# Minibinder designs against a YhcH/YjgK/YiaL family protein

The target is a YhcH/YjgK/YiaL family protein from Bacteroidota.

Target sequence: MILDSVDNIEFYKSFNADIYEGLQFIKNAPVDIALGEYPISANVKALVMEYETKIDNGFGYEAHKRVIDIQFPFIGKELVKYVTLDKLSAYTAYDEVKDVTFYRTTEPESEVVIGNGIYGIFFPIDAHAPQHCYSNMPEYIKKIVIKIKVT

Starting binder sequence: GLSPEEVVRNLLEKFRNYSSDELFSREELAEMAGISPEEVKRFLEERGIDPDSKISNGIIDRIAEAVQ

Predicted complex (target, then binder):
Amino acid sequence: MILDSVDNIEFYKSFNADIYEGLQFIKNAPVDIALGEYPISANVKALVMEYETKIDNGFGYEAHKRVIDIQFPFIGKELVKYVTLDKLSAYTAYDEVKDVTFYRTTEPESEVVIGNGIYGIFFPIDAHAPQHCYSNMPEYIKKIVIKIKVT
Amino acid sequence: GLSPEEVVRNLLEKFRNYSSDELFSREELAEMAGISPEEVKRFLEERGIDPDSKISNGIIDRIAEAVQ
């Protein structure tokens, strides 16, 4: 998983063209962008959504087999929990249609904060538990999620 | 049909099976809630939500809080 600033997106230009394209969308998005889905290219789309953070997100960890996620709250900040996939116990079967498996863990967790110019990149091996409060107080989030096909 | 409270309850029960990043069409919401797409349209319009856009799970959570 990658945690980095929108001020550093040029570093990723030669790393992965689709990731760079998604990061450009994030950097250039207008502050009043409407909620919904935005096709960017054959392999890249953006989802714009909103919610409030919770003390417990209610579903634990999720992972996706067919996409890389870039997650960027451009309004608000949220805490995302992260544990390597090998330390997680699936409690659902992989859903081929929704491209998701859900997990729980009893292992120690890593915690990162995204928003305020900071994005996270989650690869298929990166299970993540988003939508948590970083401050024990619910906060409004407006978020861009970039979905990048891995094949 | 169903009351607003029942619609929200059905949607919240189904959302447990979807990624937090998922967006839903009016037709998908109808299937999850057990009502027609036309009933979903009215439900969303009455709450000031554009029924022709895809809806995040976070919008339904906000509606659930307002109904309670």

All structures here are generated by a model, and all effects on binding are predicted from them rather than measured.

1. The edit L23N, in a binder loop, gives a mutant that the model considers less likely to bind than the starting design. Neither can be placed on the target with confidence, so no contact explains the drop. Asparagine is about as large as leucine but polar, and the loss of a hydrophobic side chain may be the cause. The starting design is the incumbent, the best so far, and keeps that place.

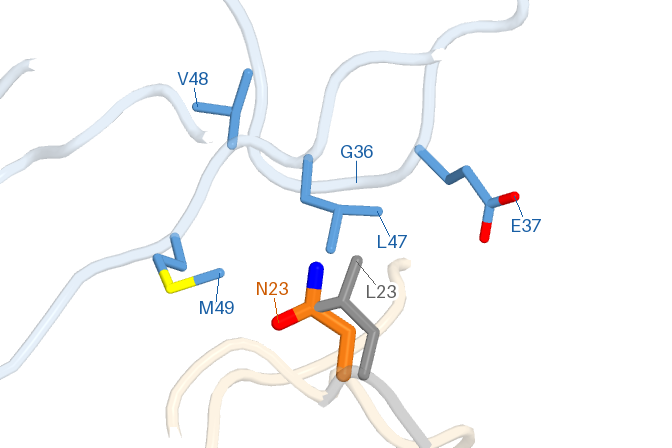
The L23N edit near target Gly36, Glu37, Leu47, Val48 and Met49, with the old side chain in gray, the new one in orange and target residues in blue. Here and below, any dashes link polar atoms that lie close in one sampled model; a bond that most other predictions lack is treated as absent in the text.

2. With R62Q, in the binder's fourth helix, the predicted chance of binding stays about where it was. The edit removes a positive charge while keeping a long polar side chain. The binder's placement is still uncertain, so the result says little about what this position needs. Arg62 stays.

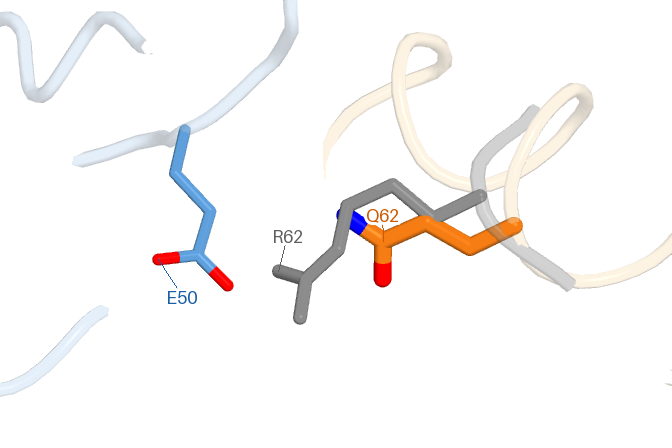
The R62Q edit with target Glu50.

3. N57H, also in the fourth helix, makes the binder more likely to bind, by the model. Where the Asn57 design had no reliable placement, His57 now grazes Gln131 in a target loop. Histidine can hydrogen bond as asparagine does and adds a flat ring for packing, though so light a contact hardly explains the gain. This mutant becomes the incumbent.

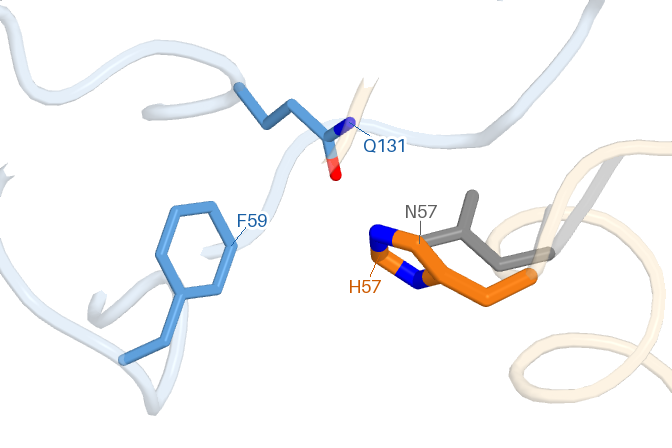
The N57H edit with target Phe59 and Gln131.

4. The model rates the D61E mutant far more likely to bind than the incumbent. Both aspartate and glutamate at this site in the fourth helix form a salt bridge with Lys54 in a target loop. The new contacts are elsewhere: the backbone of binder Ser20 hydrogen bonds to target Gln131, and binder His57 rests against target Tyr51. Glutamate's extra methylene may let the salt bridge hold while the binder settles into a better position, and glutamate also tends to suit helices better. The edit is carried forward.

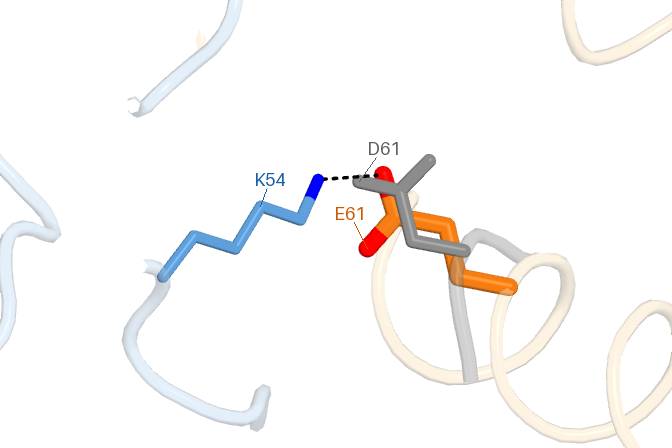
The D61E edit with target Lys54.

5. S19V, D21L and E61M together leave the binder far less likely to bind, by the model. In the incumbent, loop residue Ser19 hydrogen bonds to target Glu62, and Glu61 pairs with target Lys54. Binder Asp21, in the same loop as Ser19, lies against target Met49 and Val145 and forms a salt bridge with target Lys147, despite having the target's acidic Glu62 and Asp69 close by. The hydrophobic replacements can make none of these polar interactions, and the mutant has no dependable placement. That loss of polar partners is a plausible cause, but this mutant cannot apportion it among the edits. All three are dropped.

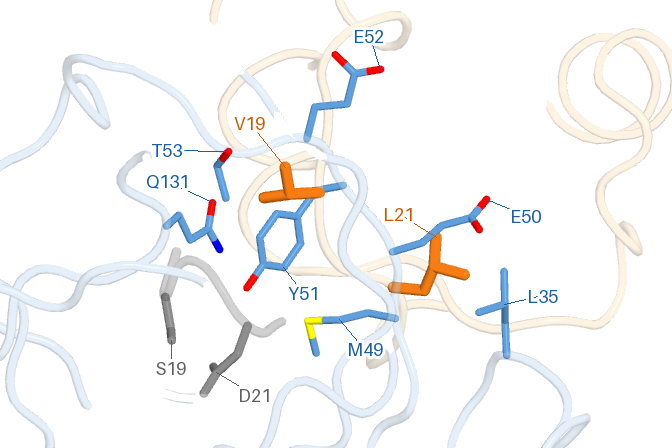
The D21L and S19V edits, with the mutant laid onto the earlier design's pose and target Leu35, Met49, Glu50, Tyr51, Glu52, Thr53 and Gln131 drawn.

6. Made alone, S19V also sharply lowers the predicted likelihood of binding. Val19 touches target His64 and Val100 but cannot keep serine's hydrogen bond to target Glu62, and binder Asn17 comes away from target Lys98. The position appears to need a polar group, with added hydrophobic contact a poor substitute. This edit is enough for a large drop, so the previous mutant proves nothing about D21L or E61M separately. The incumbent stands.

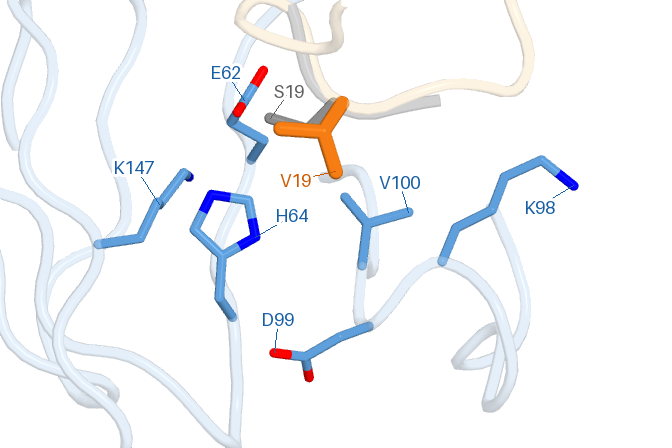
The S19V edit with target Glu62, His64, Lys98, Asp99, Val100 and Lys147.

7. The pair N17Q and E65R yields a mutant that is more likely to bind, by the model. Gln17, in the binder's first helix, lies against target Lys98 as asparagine did. The clearer change is in the fourth helix, where Glu65 sat near a like charge, target Glu52, and Arg65 forms a salt bridge with it. Turning repulsion into attraction is the likelier source of the gain, although neither edit is tested alone. Both pass into the new incumbent.

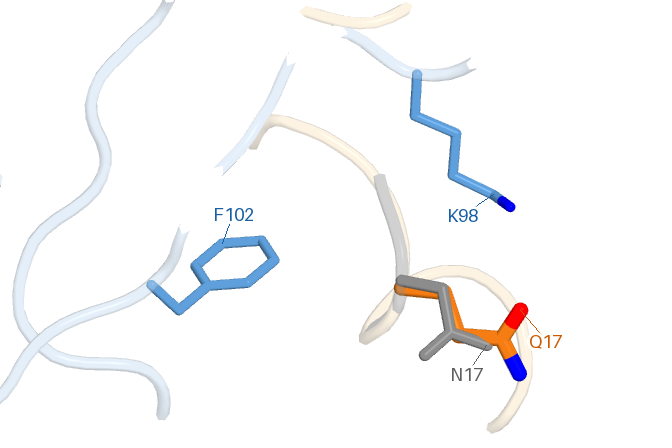
The N17Q edit with target Lys98 and Phe102.

8. By the model, Y18R makes the binder less likely to bind. Tyr18, in a binder loop, rests against target Lys98, an arrangement that suits an uncharged ring beside lysine's long hydrocarbon stem. Arg18 keeps the contact but brings a positive charge close to the lysine's own, and binder Gln17 loses touch with that residue. Repulsion is a reasonable explanation, perhaps along with the loss of the ring. Tyr18 is retained.

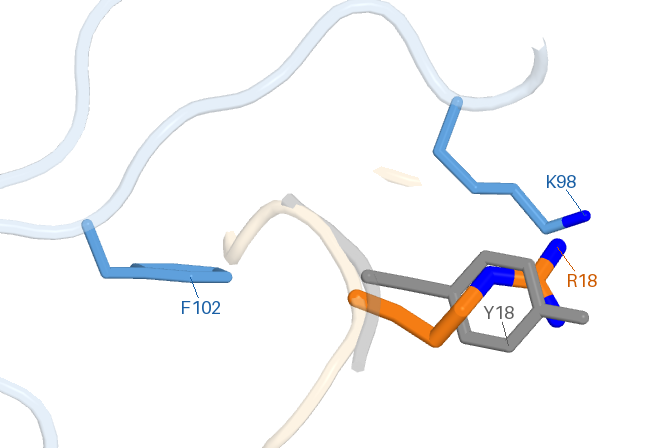
The Y18R edit with target Lys98 and Phe102.

9. Combining S19D, S53V and I59Q raises the modelled likelihood of binding. Asp19 gives up serine's hydrogen bond to target Glu62 and sits near the negative charges of target Glu62 and Asp69. In return it lies against target His64, hydrogen bonds to it and forms a salt bridge with target Lys147. Nearby, binder Asp21 leaves target Met49 and gains a hydrogen bond to target Gln71 and a salt bridge with target Lys143. The lysines probably offset the crowding of acids in this pocket.

In another binder loop, Val53 makes hydrophobic contact with target Leu35, which serine only brushed. In the fourth helix, Gln59 hydrogen bonds to target Glu50, where isoleucine could only lean against it. Each edit is chemically plausible, but the credit belongs to the set, and all three are carried forward.

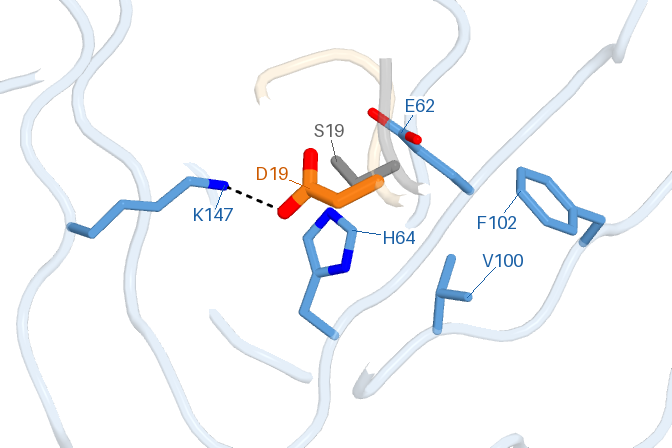
The S19D edit with target Glu62, His64, Val100, Phe102 and Lys147.

10. A mutant carrying Q17M and H57R is less likely to bind than the incumbent, according to the model. Met17 keeps the contact with target Lys98. His57 had been lying against target Tyr51 and hydrogen bonding to target Gln131, whereas Arg57 does neither and only skims target Phe59. Hydrogen bonds from the binder's Ser20 backbone to target Gln131 and from binder Gln59 to target Glu50 also disappear, while binder Asp21 regains contact with target Met49. The contacts point to H57R, suggesting that a compact ring fits here better than a long, flexible cation, but the edits are not separated. Neither is kept.

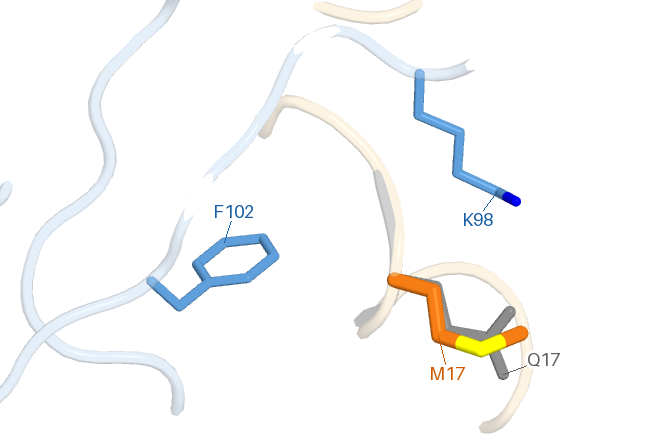
The Q17M edit with target Lys98 and Phe102.

11. Q17D with S56G leaves the binder about as likely to bind as before, by the model. Asp17 touches target Lys98 as glutamine did, with no salt bridge appearing. Ser56, in the loop before the fourth helix, had hydrogen bonded to the backbone of target Glu50, and Gly56 makes no lasting contact. Binder Leu23 also loses contact with target Glu37 and Met49, and binder Gln59 loses its hydrogen bond to target Glu50. The contacts do not explain why these losses cost so little. The incumbent is unchanged.

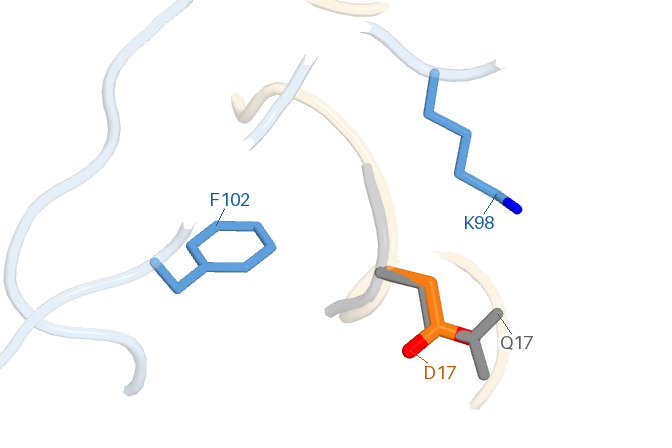
The Q17D edit with target Lys98 and Phe102.

12. After Y18W and G58N, binding is far less likely in the model's estimate. In the incumbent, Tyr18 lies against target Lys98, and Gly58, in the fourth helix, just reaches target Glu50 and Tyr51. The mutant cannot be placed reliably. Both edits add bulk: tryptophan may not fit where tyrosine does, and a side chain at position 58 may hold the helix away from the target strand. Either could be responsible, and both are discarded.

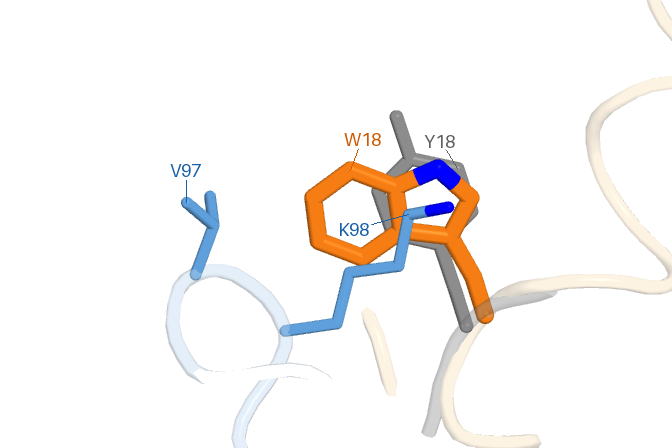
The Y18W edit with target Val97 and Lys98.

13. The edits Q17Y, Y18Q and L23Y produce a mutant far less likely to bind, by the model. In the incumbent, Gln17 and Tyr18 both touch target Lys98, while Leu23 covers a patch of target strands formed by Gly36, Glu37, Leu47 and Met49. The mutant has no trustworthy placement, so its contacts cannot be compared. Moving the aromatic ring from position 18 to 17 may spoil the fit at the lysine, or tyrosine may be too large and rigid for leucine's patch. The incumbent keeps its place.

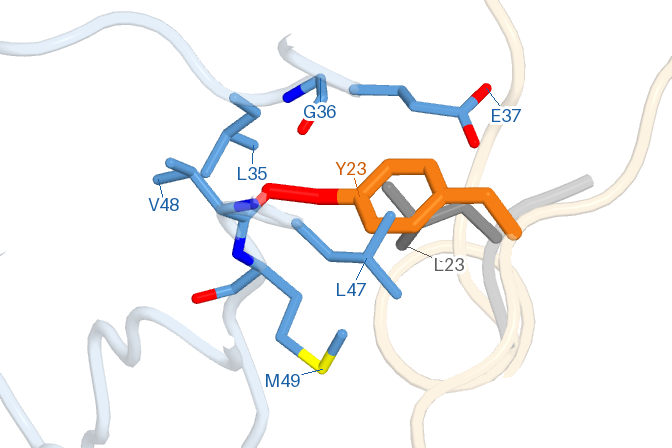
The L23Y edit with target Leu35, Gly36, Glu37, Leu47, Val48 and Met49.

14. The single edit S20G brings a steep fall in the predicted chance of binding. Gly20 preserves this loop residue's backbone hydrogen bonds to target Glu62 and Gln131. It loses what the serine side chain supplied, a hydrogen bond to target Glu62 and contact with target Phe59, and binder Asp21 no longer fits closely against target Lys147. Backbone bonds alone appear insufficient, and glycine may also loosen the loop that positions the binder's Asp19 and Asp21. Ser20 stays.

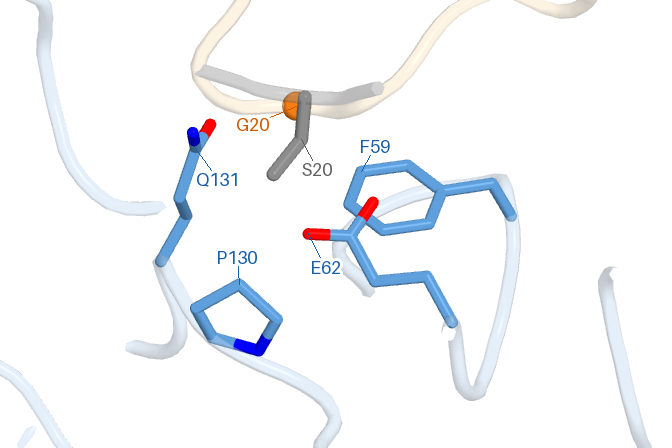
The S20G edit with target Phe59, Glu62, Pro130 and Gln131.

15. With S56V, Q59Y and R65H, the model finds the binder far less likely to bind. Val56 touches target Met49 instead of hydrogen bonding to the backbone of target Glu50. Tyr59 lies against that glutamate without glutamine's hydrogen bond. His65, shorter than arginine and mostly neutral, loses the salt bridge to target Glu52 and has no stable contact. Binder His57 also leaves target Tyr51, the Ser20 backbone loses its bond to target Gln131, and binder Asp19 moves away from target Asp69.

The hydrogen bonds from binder positions 56 and 59 were both lost at little cost in mutant 11. That casts suspicion on the missing salt bridge or the added bulk, without isolating either. None of these edits is kept.

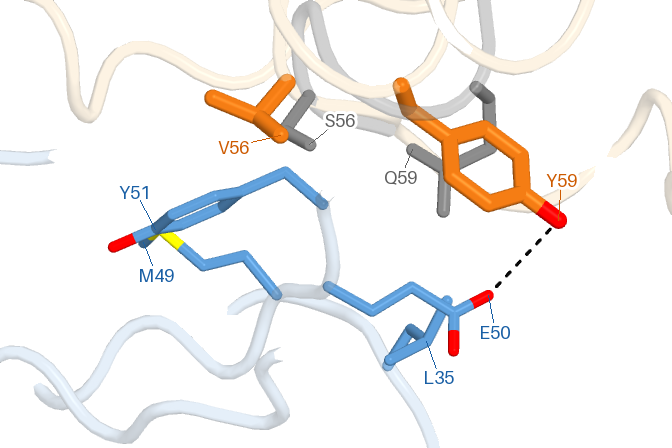
The S56V and Q59Y edits with target Leu35, Met49, Glu50 and Tyr51.

16. L23M makes no real difference to how likely the binder is to bind, by the model. Met23 covers much the same patch as leucine, keeping target Gly36, Leu47 and Met49 and exchanging Glu37 for Val48. Binder Lys54 gains close contact with target Glu37, while the hydrogen bonds from the Ser20 backbone to target Gln131 and from binder Gln59 to target Glu50 are lost. Considered alongside the poorer result for asparagine, this suggests that the patch accepts a hydrophobic side chain of roughly leucine's size. The incumbent remains.

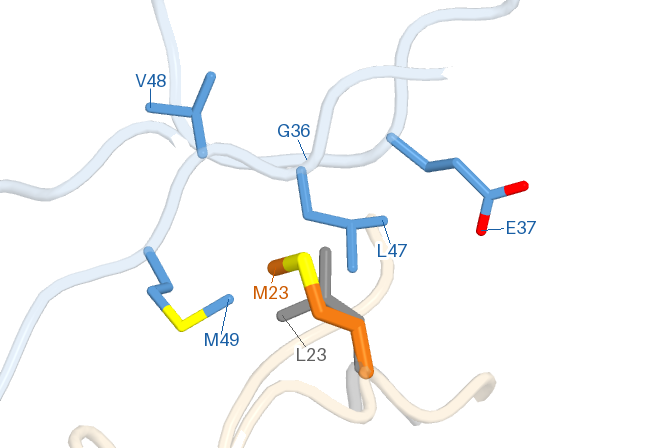
The L23M edit with target Gly36, Glu37, Leu47, Val48 and Met49.

The best design overall is mutant 9, which carries N17Q, S19D, S53V, N57H, I59Q, D61E and E65R. By the model it is far more likely to bind than the starting design, and its interface is predicted with confidence.

Final binder sequence: GLSPEEVVRNLLEKFRQYDSDELFSREELAEMAGISPEEVKRFLEERGIDPDVKISHGQIERIARAVQ

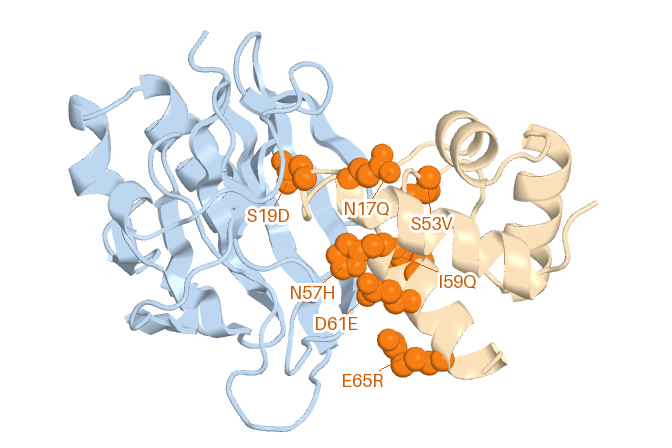
The whole final complex, with the target in pale blue, the binder in pale orange and side chains that differ from the start as orange spheres.

The predictions favor a binder with a polar loop reaching into the target's charged pocket. Ser20 is its best-supported residue, bonding to target Glu62 and touching target Phe59. Asp19 and Asp21 flank it and between them engage target His64, Gln71, Lys143 and Lys147. On either side, the model favors Tyr18 against target Lys98, and leucine or methionine at position 23 over target Leu47 and Met49. Position 17 appears more tolerant, although it is only ever changed alongside other edits.

Along the fourth helix, the predictions favor complementary charges and a close fit: glutamate at 61 for target Lys54, arginine at 65 for target Glu52, and histidine at 57 for target Tyr51 and Gln131. The final model also pairs binder Arg62 with target Glu50 and binder Lys54 with target Glu37, places Val53 on target Leu35, and bonds Arg16 to the backbone of target Gly58, though the individual worth of these contacts is unknown. The hydrogen bonds from binder Ser56 and Gln59 to target Glu50 seem less essential.

The edits the model most clearly disfavors are valine at 19, glycine at 20, arginine at 18 and asparagine at 23. Combined edits give weaker grounds for avoiding larger side chains at 18, 23 and 58, and for not giving up the ring at 57 or the charges at 21, 61 and 65.